An arginine, long and positively charged, sits on a strand of NAD kinase (nadK) from Syntrophomonas wolfei subsp. wolfei. Just before it come a serine, two leucines and a threonine, offering our antibody Fv a mix of greasy side chains and hydrogen-bonding groups. The structures here are computed, and every effect on binding is a prediction rather than a measurement.

The target: MKIILVNNRFKENTEKKAQEIAGQLSALNVEVIIDNGLDEPYAGTVDFIMVLGGDGTMLRAARRYGQRAIPVLGVNMGTVGFLSNIEINELAEYLPLILREEYSLEARMMLEVAVFQQQSLLTRVFCLNELLLRSNSPRMLSFALEISGQKLEPYRGDGLIVSTTTGSTAYSLSAGGPIADPQLDAFIVTPVASHIINKRPLVVSPEREISLHLLEEREAIIGIDGQIKMDFGAENRVLIKRAPHPLLMVNLKAKPFFTSIDRSLQRQ

The starting antibody: VH: QVQLQQWGAGLLKPSETLSLTCAVYGGSFSGYYWSWIRQPPGKGLEWIGEIYHSGSTNYNPSLKSRVTISVETSKNQFSLKLSSVTAADTAVYYCAREGFLKWSPYGMDVWGRGTLVTVSS VL: DIEMTQSPDSLAVSLGERATINCRSSQSVLYSSNNKNYLAWYQQNPGQPPKLLIYWASTRESGVPDRFSGSGSGTDFTLTISSLQAEDVAVYYCQQYYSTPRTFGQGTKVEIK

Predicted starting complex, target first:
């Protein structure tokens, strides 16, 4: 059995704990690959991914490994979030179930985001929470949104968020989008500081294709999960689709989404 | 490990339609752009166009009015049709995969062996 | 369209000597967000399809000998064969994949002197 152990090397306790867990697994003849974010993603075959940390570490793991259909377990190390399943102090209790593969999986939709120079692909990334289009200057953006070839009236404002239902509790929420059940597959399209009064958040079928491009020359940025930043200009276009594979999140311990919402948001 | 096999008629008369097919073996069809490139005898390479596994296409503007690239996803195949051929369309035609790594394209990493298509004058 | 211009059109080099091929694009092929040049080099032996040698201007494809190296950024690029071998006699093409249409240089024929 081979496991990737994902941590954040900038947090001392996380690195030390990752080494301890790797030692425990090695004693059980489990091969462990540590991914602390410095090296390229491990390319070989693995059976399981364990994420030690908060939602940010899970987002990185999802982008690196989410399209590989590998079970991913979030292990919380102190800060309450939306993407962990068990606490670090419970890991020893659940480890036998992990090794015997006695757990359920919850699928979480991901976005496939492709940025083009006119019609030429420049980059394609996957994300779990959201794409943000925003201005990179004090000036507003004027941009076009197309949904499956249907051109909406132009947007004008600070930008736009296209999120998954999992991302509904992230930046989309702060911009006025709804909280969505993460078991639903949908795009949530949320304007950021729109000057067009009737531009409301949209909930869109996951089968749709969403396209964005600028209508004027402006400096803009595409943000991915709040962690990746890409320049975006008048000759660029971005296409957003449901990713080919969902993130397969491991469920060992019942964690009711709706009863946890208030606690998670109050601690923000 | 990924291999491309291509086939189609090698001899055409002017005004006919060139039709070639490329099949993908030993790898994923999904997630890649698939290209057609041609090379007239003794000349350089000309990109004809590409198709994504979803059916989305990009064509060289110089050929766009005559070119159709399509996919048969269930068979892991893509095809080229070039209408109204002339002697100027005589070339070796290649299919190729646009390689993709670390969230970025990196050129055409797998090529078919080529099919010589001759248009009689 | 981004035009790709190679120089020289042909090159004769003694075995074991250095061969240098230049490629210039009419527009930058550098994607600033990831700092990668979307430029590739291909080798084509007679009767064979092109073979990818170098991508992202300077990254060697798997199985390509160390004597092949690529350099340059933006609009100016170089393929270097540090010590020419008999099997390196071929036509070499640069190609941009920053924009559509994809475009190739006209080719450089490398021969043994």
């Amino acid at each position: 059995m081979k496991i990737i152990l994902v941590n954040n090397r900038f947090k001392e306790n996380t690195e030390k704990k990752a080494q301890e867990i790797a030692g425990q697994l090695s004693a059980l003849n489990v091969e462990v690959i540590i991914d602390n974010g410095l090296d390229e993603p491990y390319a070989g075959t693995v059976d399981f991914i364990m994420v030690l940390g908060g939602d940010g570490t899970m987002l990185r793991a999802a982008r690196r490994y989410g399209q590989r259909a590998i079970p991913v377990l979030g292990v919380n190390m102190g800060t309450v979030g939306f993407l962990s399943n068990i606490e670090i102090n419970e890991l020893a209790e659940y480890l036998p179930l992990i090794l015997r593969e006695e757990y359920s999986l919850e699928a979480r939709m991901m976005l496939e985001v492709a940025v083009f120079q006119q019609q030429s692909l420049l980059t394609r990334v996957f994300c779990l929470n959201e794409l943000l289009l925003r201005s990179n200057s004090p000036r507003m953006l004027s941009f076009a949104l197309e949904i499956s070839g249907q051109k909406l009236e132009p947007y004008r404002g600070d930008g736009l968020i296209v999120s998954t239902t999992t991302g509904s509790t992230a930046y989309s929420l702060s911009a006025g989008g709804p909280i969505a059940d993460p078991q639903l597959d949908a795009f949530i399209v949320t304007p950021v500081a729109s000057h067009i009064i009737n531009k409301r958040p949209l909930v869109v079928s996951p089968e749709r294709e969403i396209s964005l491009h600028l209508l004027e020359e402006r400096e803009a940025i595409i943000g991915i999960d709040g962690q990746i930043k890409m320049d975006f200009g008048a000759e660029n276009r971005v296409l957003i689709k449901r990713a080919p594979h969902p993130l397969l999140m491991v469920n060992l311990k019942a964690k009711p989404f709706f009863t946890s919402i208030d606690r998670s948001l109050q601690r923000q | 490990q990924v291999q491309l096999q291509q086939w189609g008629a090698g001899l055409l008369k002017p005004s006919e339609t060139l039709s070639l097919t490329c099949a993908v073996y030993g790898g994923s069809f999904s997630g890649y752009y698939w290209s057609w490139i041609r090379q007239p005898p003794g000349k350089g390479l000309e990109w004809i166009g590409e198709i994504y596994h979803s059916g989305s296409t990009n064509y060289n503007p110089s050929l766009k009015s005559r070119v159709t690239i399509s996919v048969e996803t269930s068979k892991n195949q893509f095809s080229l049709k070039l209408s109204s051929v002339t002697a100027a369309d005589t070339a070796v035609y290649y299919c190729a995969r646009e390689g993709f790594l670390k969230w970025s394209p990196y050129g055409m990493d797998v090529w078919g062996r080529g099919t010589l298509v001759t248009v009689s004058s | 369209d981004i035009e790709m211009t190679q120089s020289p059109d042909s090159l004769a080099v003694s075995l074991g000597e250095r061969a240098t091929i230049n490629c210039r694009s009419s527009q930058s092929v550098l994607y600033s967000s990831n700092n990668k040049n979307y430029l590739a080099w291909y080798q084509q032996n007679p009767g064979q399809p092109p073979k990818l040698l170098i991508y992202w201007a300077s990254t060697r494809e798997s199985g390509v000998p160390d004597r092949f190296s690529g350099s340059g950024s933006g609009t100016d690029f170089t393929l270097t064969i540090s010590s020419l071998q008999a099997e390196d006699v071929a036509v070499y093409y640069c190609q941009q994949y920053y924009s559509t249409p994809r475009t190739f240089g006209q080719g450089t024929k490398v021969e043994i002197k």

Antibody residues are marked heavy or light and numbered sequentially along each chain; unmarked residues, like that arginine, Arg124, are the target's. Each trial edits the baseline, the best design so far.

Problem: Heavy Lys102, in CDR-H3, lies against Glu40. What does heavy p.Lys102Thr do?

Solution: Predicted affinity increases greatly, making this the baseline. Threonine only grazes Glu40, while heavy Tyr52 gains packing against Arg124. The lysine had no salt bridge with Glu40, so it may have brought a charge into the interface for little return.

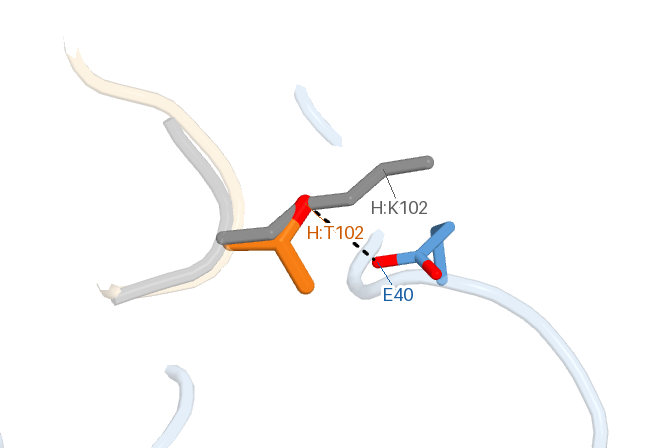
Heavy p.Lys102Thr beside Glu40, with the old side chain gray, the new one orange and target residues blue. The close-ups each come from a single predicted structure, whose polar contacts are dashed; the text goes by what most predictions agree on, which may be fewer bonds.

Problem: Can isoleucine stand in for a CDR-L1 tyrosine, as light p.Tyr38Ile?

Solution: Predicted binding is sharply reduced. The tyrosine rests against Leu122 and hydrogen-bonds to its backbone. Isoleucine has neither the reach nor the hydroxyl, a likely explanation, though the edited antibody cannot be placed reliably.

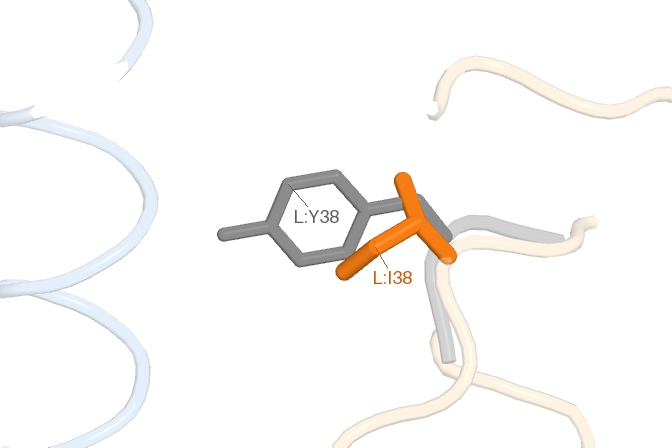
Light p.Tyr38Ile, with the old binder laid onto the new pose.

Problem: What comes of combining heavy p.Glu50Tyr, heavy p.Thr102Glu and light p.Arg102Tyr?

Solution: This is expected to be a much weaker binder, and its position on the target is uncertain. Light Arg102 had hydrogen-bonded to Ser120, whereas the two heavy residues made little or no contact. Losing that bond is a plausible cause, but the edits cannot be separated.

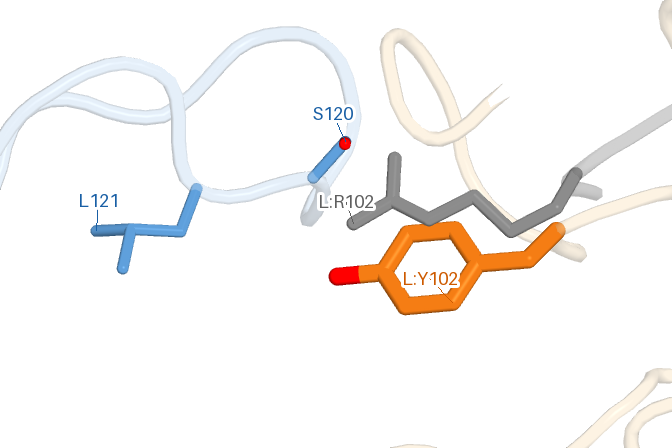
Light p.Arg102Tyr with Ser120 and Leu121.

Problem: How does heavy p.Tyr33Phe fare alongside heavy p.Thr102Glu?

Solution: Predicted binding is about unchanged, and the baseline stays. Phenylalanine merely brushes Leu121, where tyrosine packed, and the glutamate finds no steady partner. Heavy Ser104 gains hydrogen bonds to Thr123 and the Leu122 backbone, perhaps offsetting packing lost along Thr123, Arg124 and Val125.

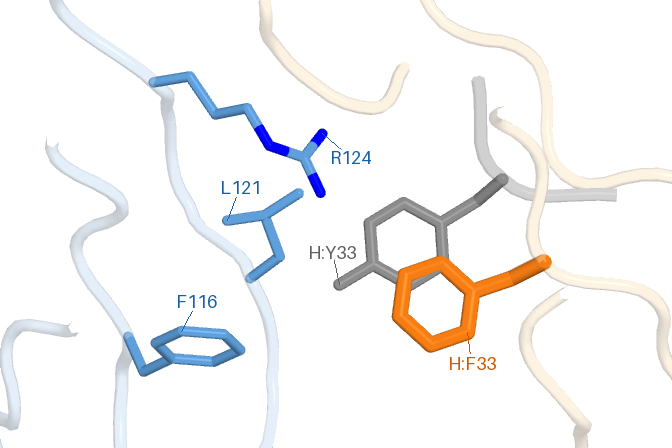
Heavy p.Tyr33Phe among Phe116, Leu121 and Arg124.

Problem: What if heavy p.Thr102Tyr puts a ring beside Glu40?

Solution: The modelled interaction gets stronger, and the edit is kept. Where threonine hardly reached, tyrosine lies against both Glu40 and Pro41, and neighbouring heavy Trp103 picks up Pro41 and Arg64. A broad, uncharged ring seems to fit this target loop well.

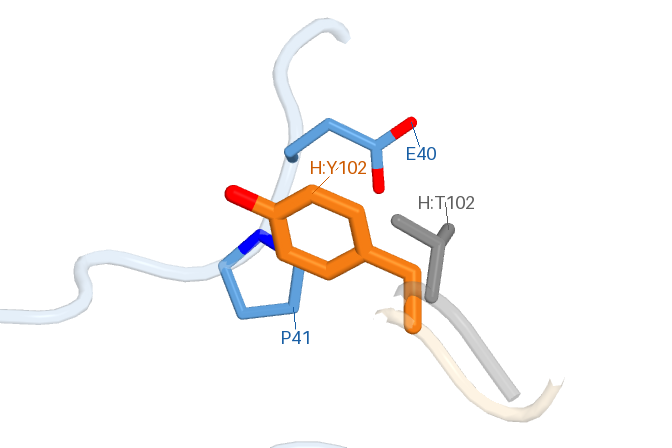
Heavy p.Thr102Tyr beside Glu40 and Pro41.

Problem: What do two glutamates do, through heavy p.Ser56Glu and heavy p.Tyr102Glu?

Solution: Predicted affinity holds roughly level, so neither is adopted. Neither glutamate has a steady contact, and the packing on Glu40, Pro41 and Arg64 disappears. Other contacts may compensate: heavy Ser104 hydrogen-bonds to Thr123, heavy Pro105 meets Leu121, and heavy Asn58 leans on Gln119.

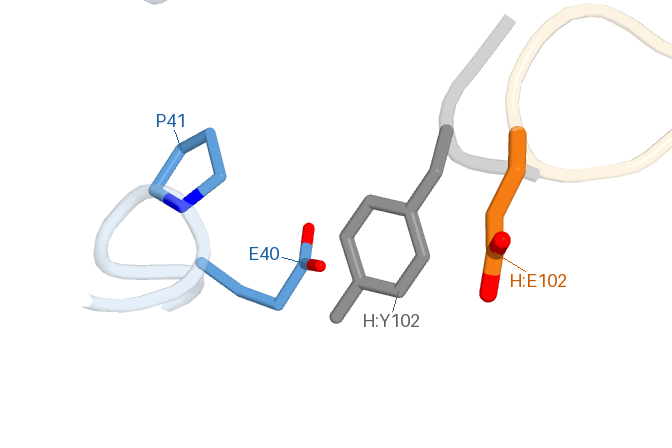
Heavy p.Tyr102Glu with Glu40 and Pro41.

Problem: How about heavy p.Ser56Asp, heavy p.Tyr102His and light p.Asn34Phe together?

Solution: Predicted binding is improved, and all three enter the baseline. Histidine keeps a ring against Glu40 and adds a hydrogen bond to it. Phenylalanine settles on Thr123 and the nonpolar Met230, where asparagine had only skimmed Leu122. The aspartate makes no lasting contact. Either ring could explain the gain, but neither is tested alone.

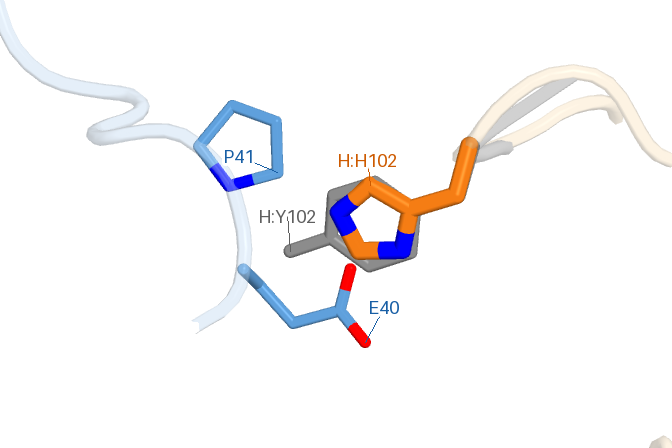
Heavy p.Tyr102His next to Glu40 and Pro41.

Problem: What follows from heavy p.Leu101Lys, heavy p.Ser104Thr and light p.Ser99Thr?

Solution: The modelled interaction is much the same, and the baseline stands. Heavy position 101 has no steady contact before or after. The threonines, like the serines they replace, only brush the target, so their extra methyl groups appear to add little.

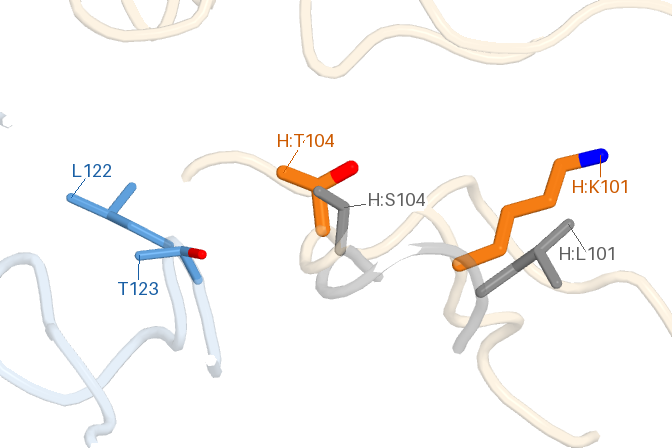
Heavy p.Ser104Thr and heavy p.Leu101Lys, with Leu122 and Thr123.

Problem: Does a longer side chain in CDR-L3, light p.Ser99Lys, make a difference?

Solution: Predicted affinity barely moves, and the edit is left behind. Serine grazed Ser120; lysine reaches Gln117, to which light Tyr98 now hydrogen-bonds. Meanwhile heavy Phe100 loses its packing on Leu121, as does heavy Trp103 on Arg124, possibly an even trade.

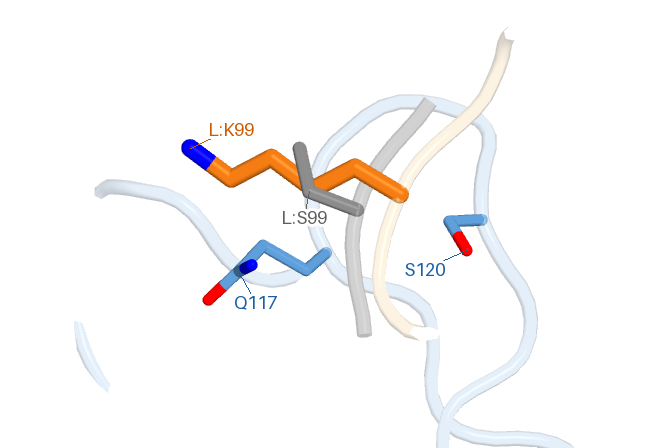
Light p.Ser99Lys with Gln117 and Ser120.

Problem: What happens when heavy p.Ser54Glu and light p.Ser32Arg add opposite charges?

Solution: Predicted binding is essentially unchanged, as is the baseline. The glutamate replaces an unengaged serine and forms a salt bridge with Lys241, but nearby Glu209 may repel it enough to cancel the benefit. The arginine gives up a faint contact with Asp231.

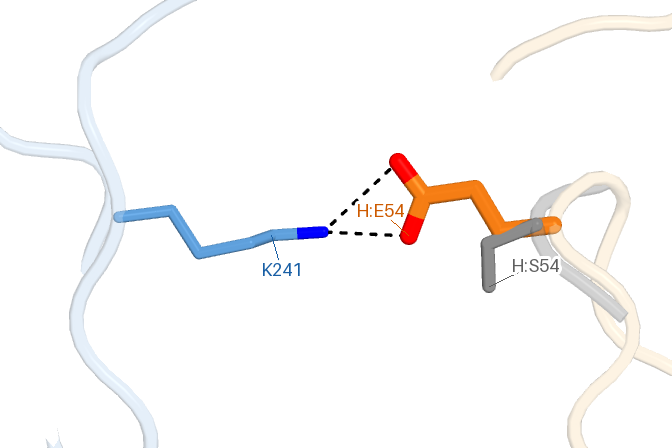
Heavy p.Ser54Glu with Lys241.

Problem: Where do heavy p.Asn58Ser and heavy p.Phe100Tyr take the design?

Solution: Predicted affinity decreases. The shorter serine loses asparagine's hydrogen bond to the Gln119 backbone. Tyrosine stays against Arg124 and bonds to its backbone, but leaves Leu121. Hydrogen bonds also appear elsewhere, so the lost contacts may matter more than the new ones, though neither edit can be singled out.

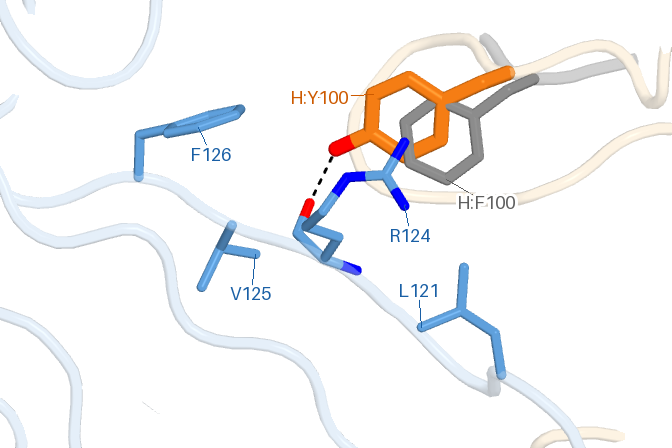
Heavy p.Phe100Tyr among Leu121, Arg124, Val125 and Phe126.

Problem: What is the effect of swapping a hydroxyl for a methyl, with light p.Thr100Val?

Solution: The modelled interaction gets slightly stronger, and valine joins the baseline. It sits against Ser120 as threonine did, while light Tyr98 gains a hydrogen bond to Gln117. This spot apparently calls for shape more than polarity.

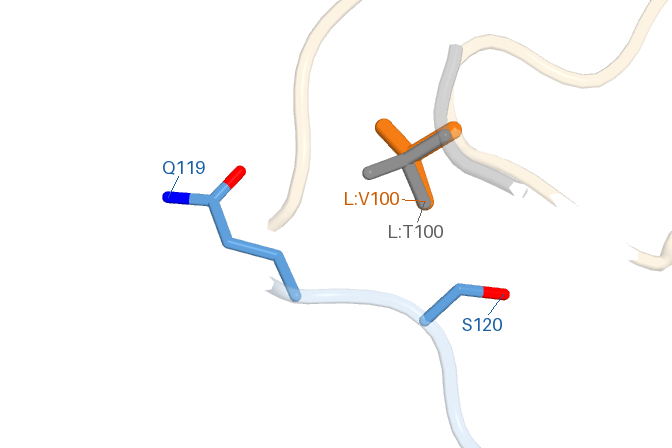
Light p.Thr100Val beside Gln119 and Ser120.

Problem: How do heavy p.Ser54Glu and heavy p.Leu101Lys behave as a pair?

Solution: Expected affinity stays about level, and neither is kept. The glutamate again pairs with Lys241, and the lysine remains unengaged. Hydrogen bonds from heavy His102 to Glu40 and light Tyr98 to Gln117 drop away, perhaps balancing the salt bridge.

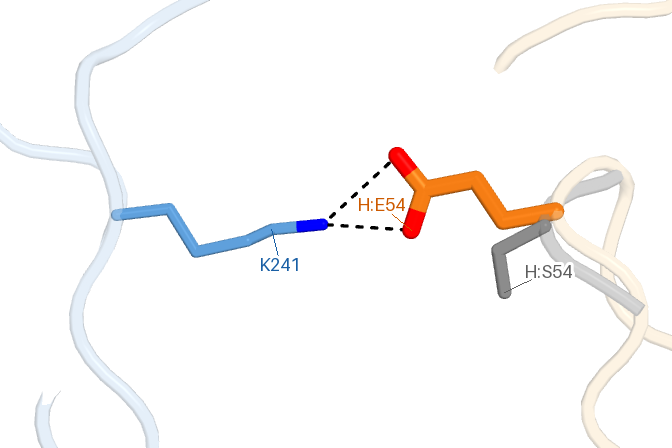
Heavy p.Ser54Glu next to Lys241.

Problem: What about heavy p.Asn58Leu with light p.Arg102Tyr?

Solution: Predicted affinity decreases steeply. Leucine touches Gln119 but cannot reproduce asparagine's bond to its backbone. Tyrosine loses arginine's bond to Ser120 and scarcely reaches Leu121. Both trials containing this tyrosine fare badly, which casts suspicion on it without isolating it.

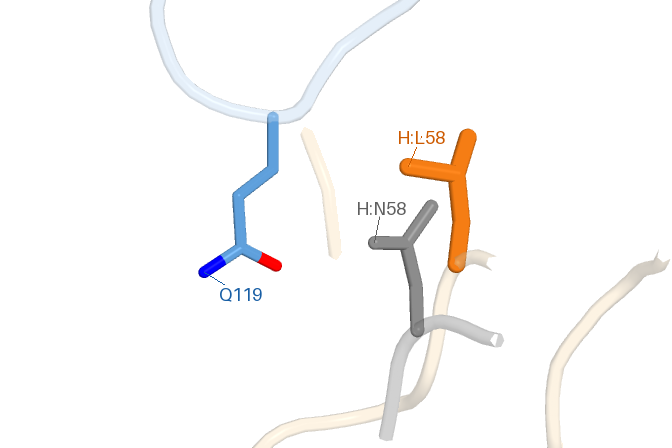
Heavy p.Asn58Leu beside Gln119.

Problem: Does pairing heavy p.Ser104Thr with light p.Ser32Arg shift anything?

Solution: Predicted binding is practically unchanged, so the baseline remains. Threonine gains only glancing contact with Leu122 and Thr123, and arginine loses the slight touch on Asp231. Both positions seem peripheral here.

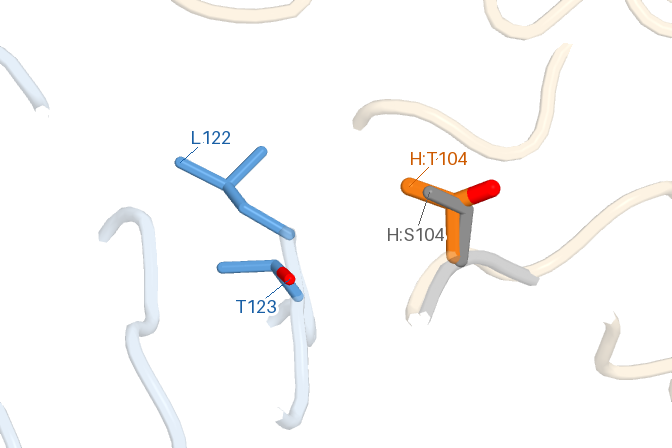
Heavy p.Ser104Thr with Leu122 and Thr123.

Problem: How does the design respond to heavy p.His102Gln and light p.Ser99Lys?

Solution: It is expected to be a slightly weaker binder. Glutamine preserves the hydrogen bond and packing with Glu40, lysine skims Gln117 and Ser120, and heavy Phe100 slips off Leu121. The lysine alone was neutral on an earlier baseline, hinting that histidine is preferable to glutamine, although the Glu40 contacts do not show why.

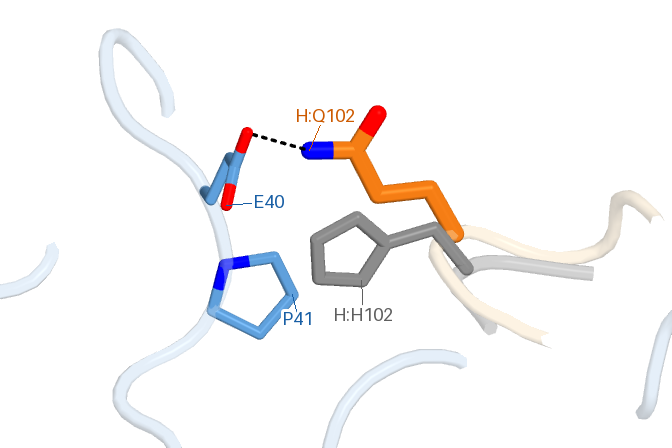
Heavy p.His102Gln beside Glu40 and Pro41.

Problem: What do heavy p.Leu101Lys, light p.Ser32Arg and light p.Phe34Tyr do together?

Solution: Predicted affinity increases slightly, and all three are carried forward. Tyrosine keeps the ring on Thr123 and Met230, gives up Ile228 and adds a hydrogen bond to Thr123. The lysine has no steady partner and the arginine only grazes Asp231. Both appeared in neutral trials, so tyrosine is the likeliest contributor, though this is unproven.

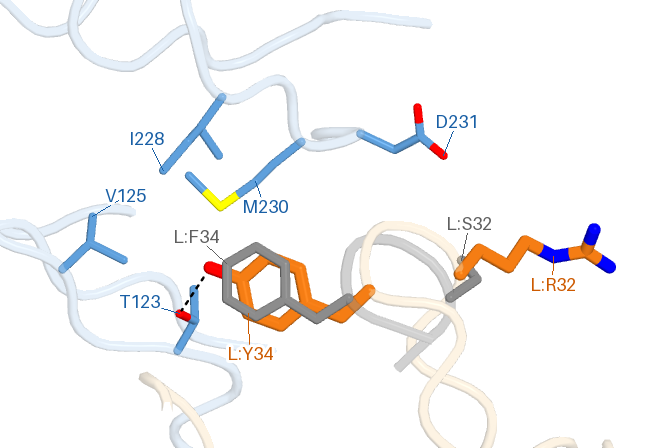
Light p.Phe34Tyr and light p.Ser32Arg with Thr123, Val125, Ile228, Met230 and Asp231.

Problem: What does a small branched side chain do in light p.Tyr38Val?

Solution: The modelled interaction gets far weaker, with no dependable placement of the antibody. Like isoleucine, valine lacks the ring that covered Leu122 and the hydroxyl that bonded to its backbone. Which loss matters more remains open.

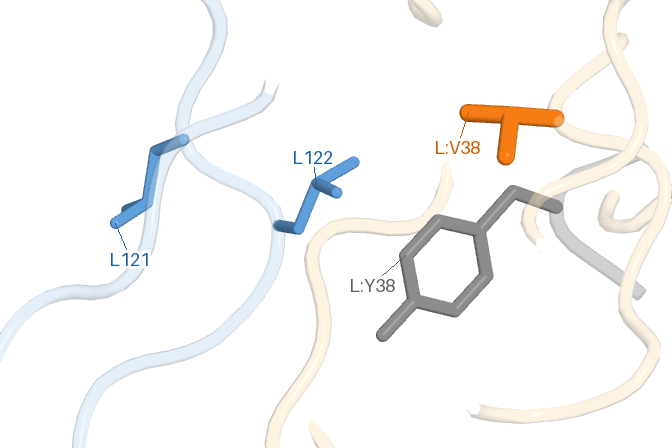
Light p.Tyr38Val with Leu121 and Leu122.

Problem: What results from heavy p.Tyr33Met, heavy p.His102Arg and heavy p.Ser104Leu?

Solution: Predicted binding is reduced. Methionine still meets Leu121, and leucine only brushes the strand. Arginine forms a salt bridge with Glu40 but also comes close to Arg64, and heavy Tyr52 loses its hydrogen bond to Arg124. Charge repulsion would fit the earlier benefit of removing lysine from heavy position 102, but any of these edits could contribute.

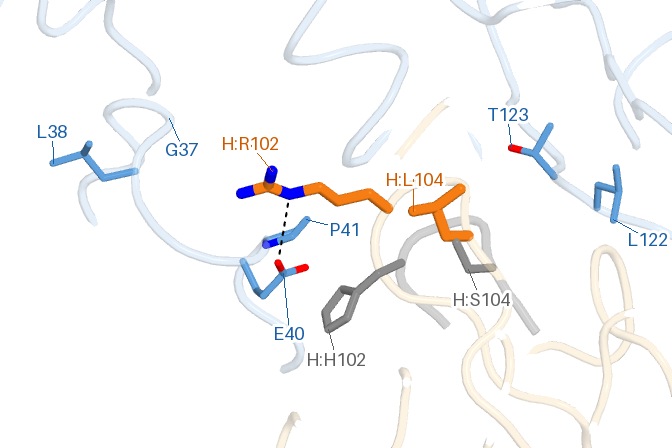
Heavy p.His102Arg and heavy p.Ser104Leu, with target residues including Glu40, Pro41, Leu122 and Thr123.

The best design overall carries heavy p.Ser56Asp, p.Leu101Lys and p.Lys102His, with light p.Ser32Arg, p.Asn34Tyr and p.Thr100Val. It is expected to be a much stronger binder than the start, and its interface is modelled with confidence.

Its sequence: VH: QVQLQQWGAGLLKPSETLSLTCAVYGGSFSGYYWSWIRQPPGKGLEWIGEIYHSGDTNYNPSLKSRVTISVETSKNQFSLKLSSVTAADTAVYYCAREGFKHWSPYGMDVWGRGTLVTVSS VL: DIEMTQSPDSLAVSLGERATINCRSSQSVLYRSYNKNYLAWYQQNPGQPPKLLIYWASTRESGVPDRFSGSGSGTDFTLTISSLQAEDVAVYYCQQYYSVPRTFGQGTKVEIK

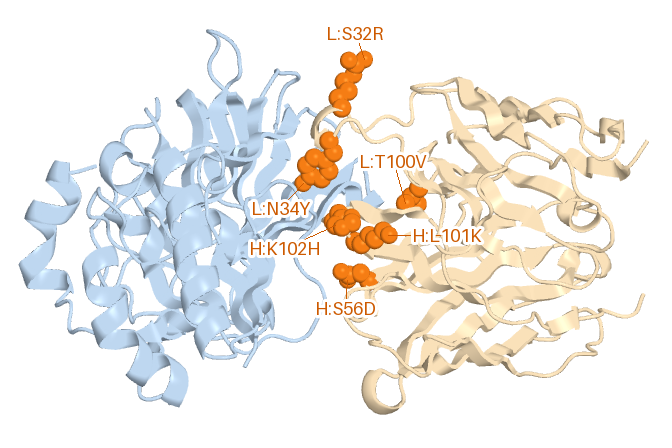
The final complex, with the target pale blue, the binder pale orange and side chains that differ from the start as orange spheres.

So what does this target want? The predictions favor a binder that grips the stretch from Gln119 to Arg124 by both backbone and side chains. The clearest requirement is light Tyr38 at Leu122. Combined edits also argue for keeping the hydrogen-bond donors light Arg102 at Ser120 and heavy Asn58 at Gln119. Aromatics supply much of the rest: heavy Tyr33 and heavy Phe100 cover Leu121, heavy Tyr52 and heavy Trp103 hold Arg124, and light Tyr31 and light Tyr98 meet Leu122.

Around that core, the predictions favor histidine or tyrosine at heavy position 102 against Glu40, an aromatic ring at light position 34 over Thr123 and Met230, and, modestly, valine at light position 100. They count against branched aliphatic replacements for light Tyr38, and against lysine, and possibly arginine, at heavy position 102. They also give little reason to chase salt bridges with Glu40 or Lys241, where a neighbouring target residue can repel the very charge being added.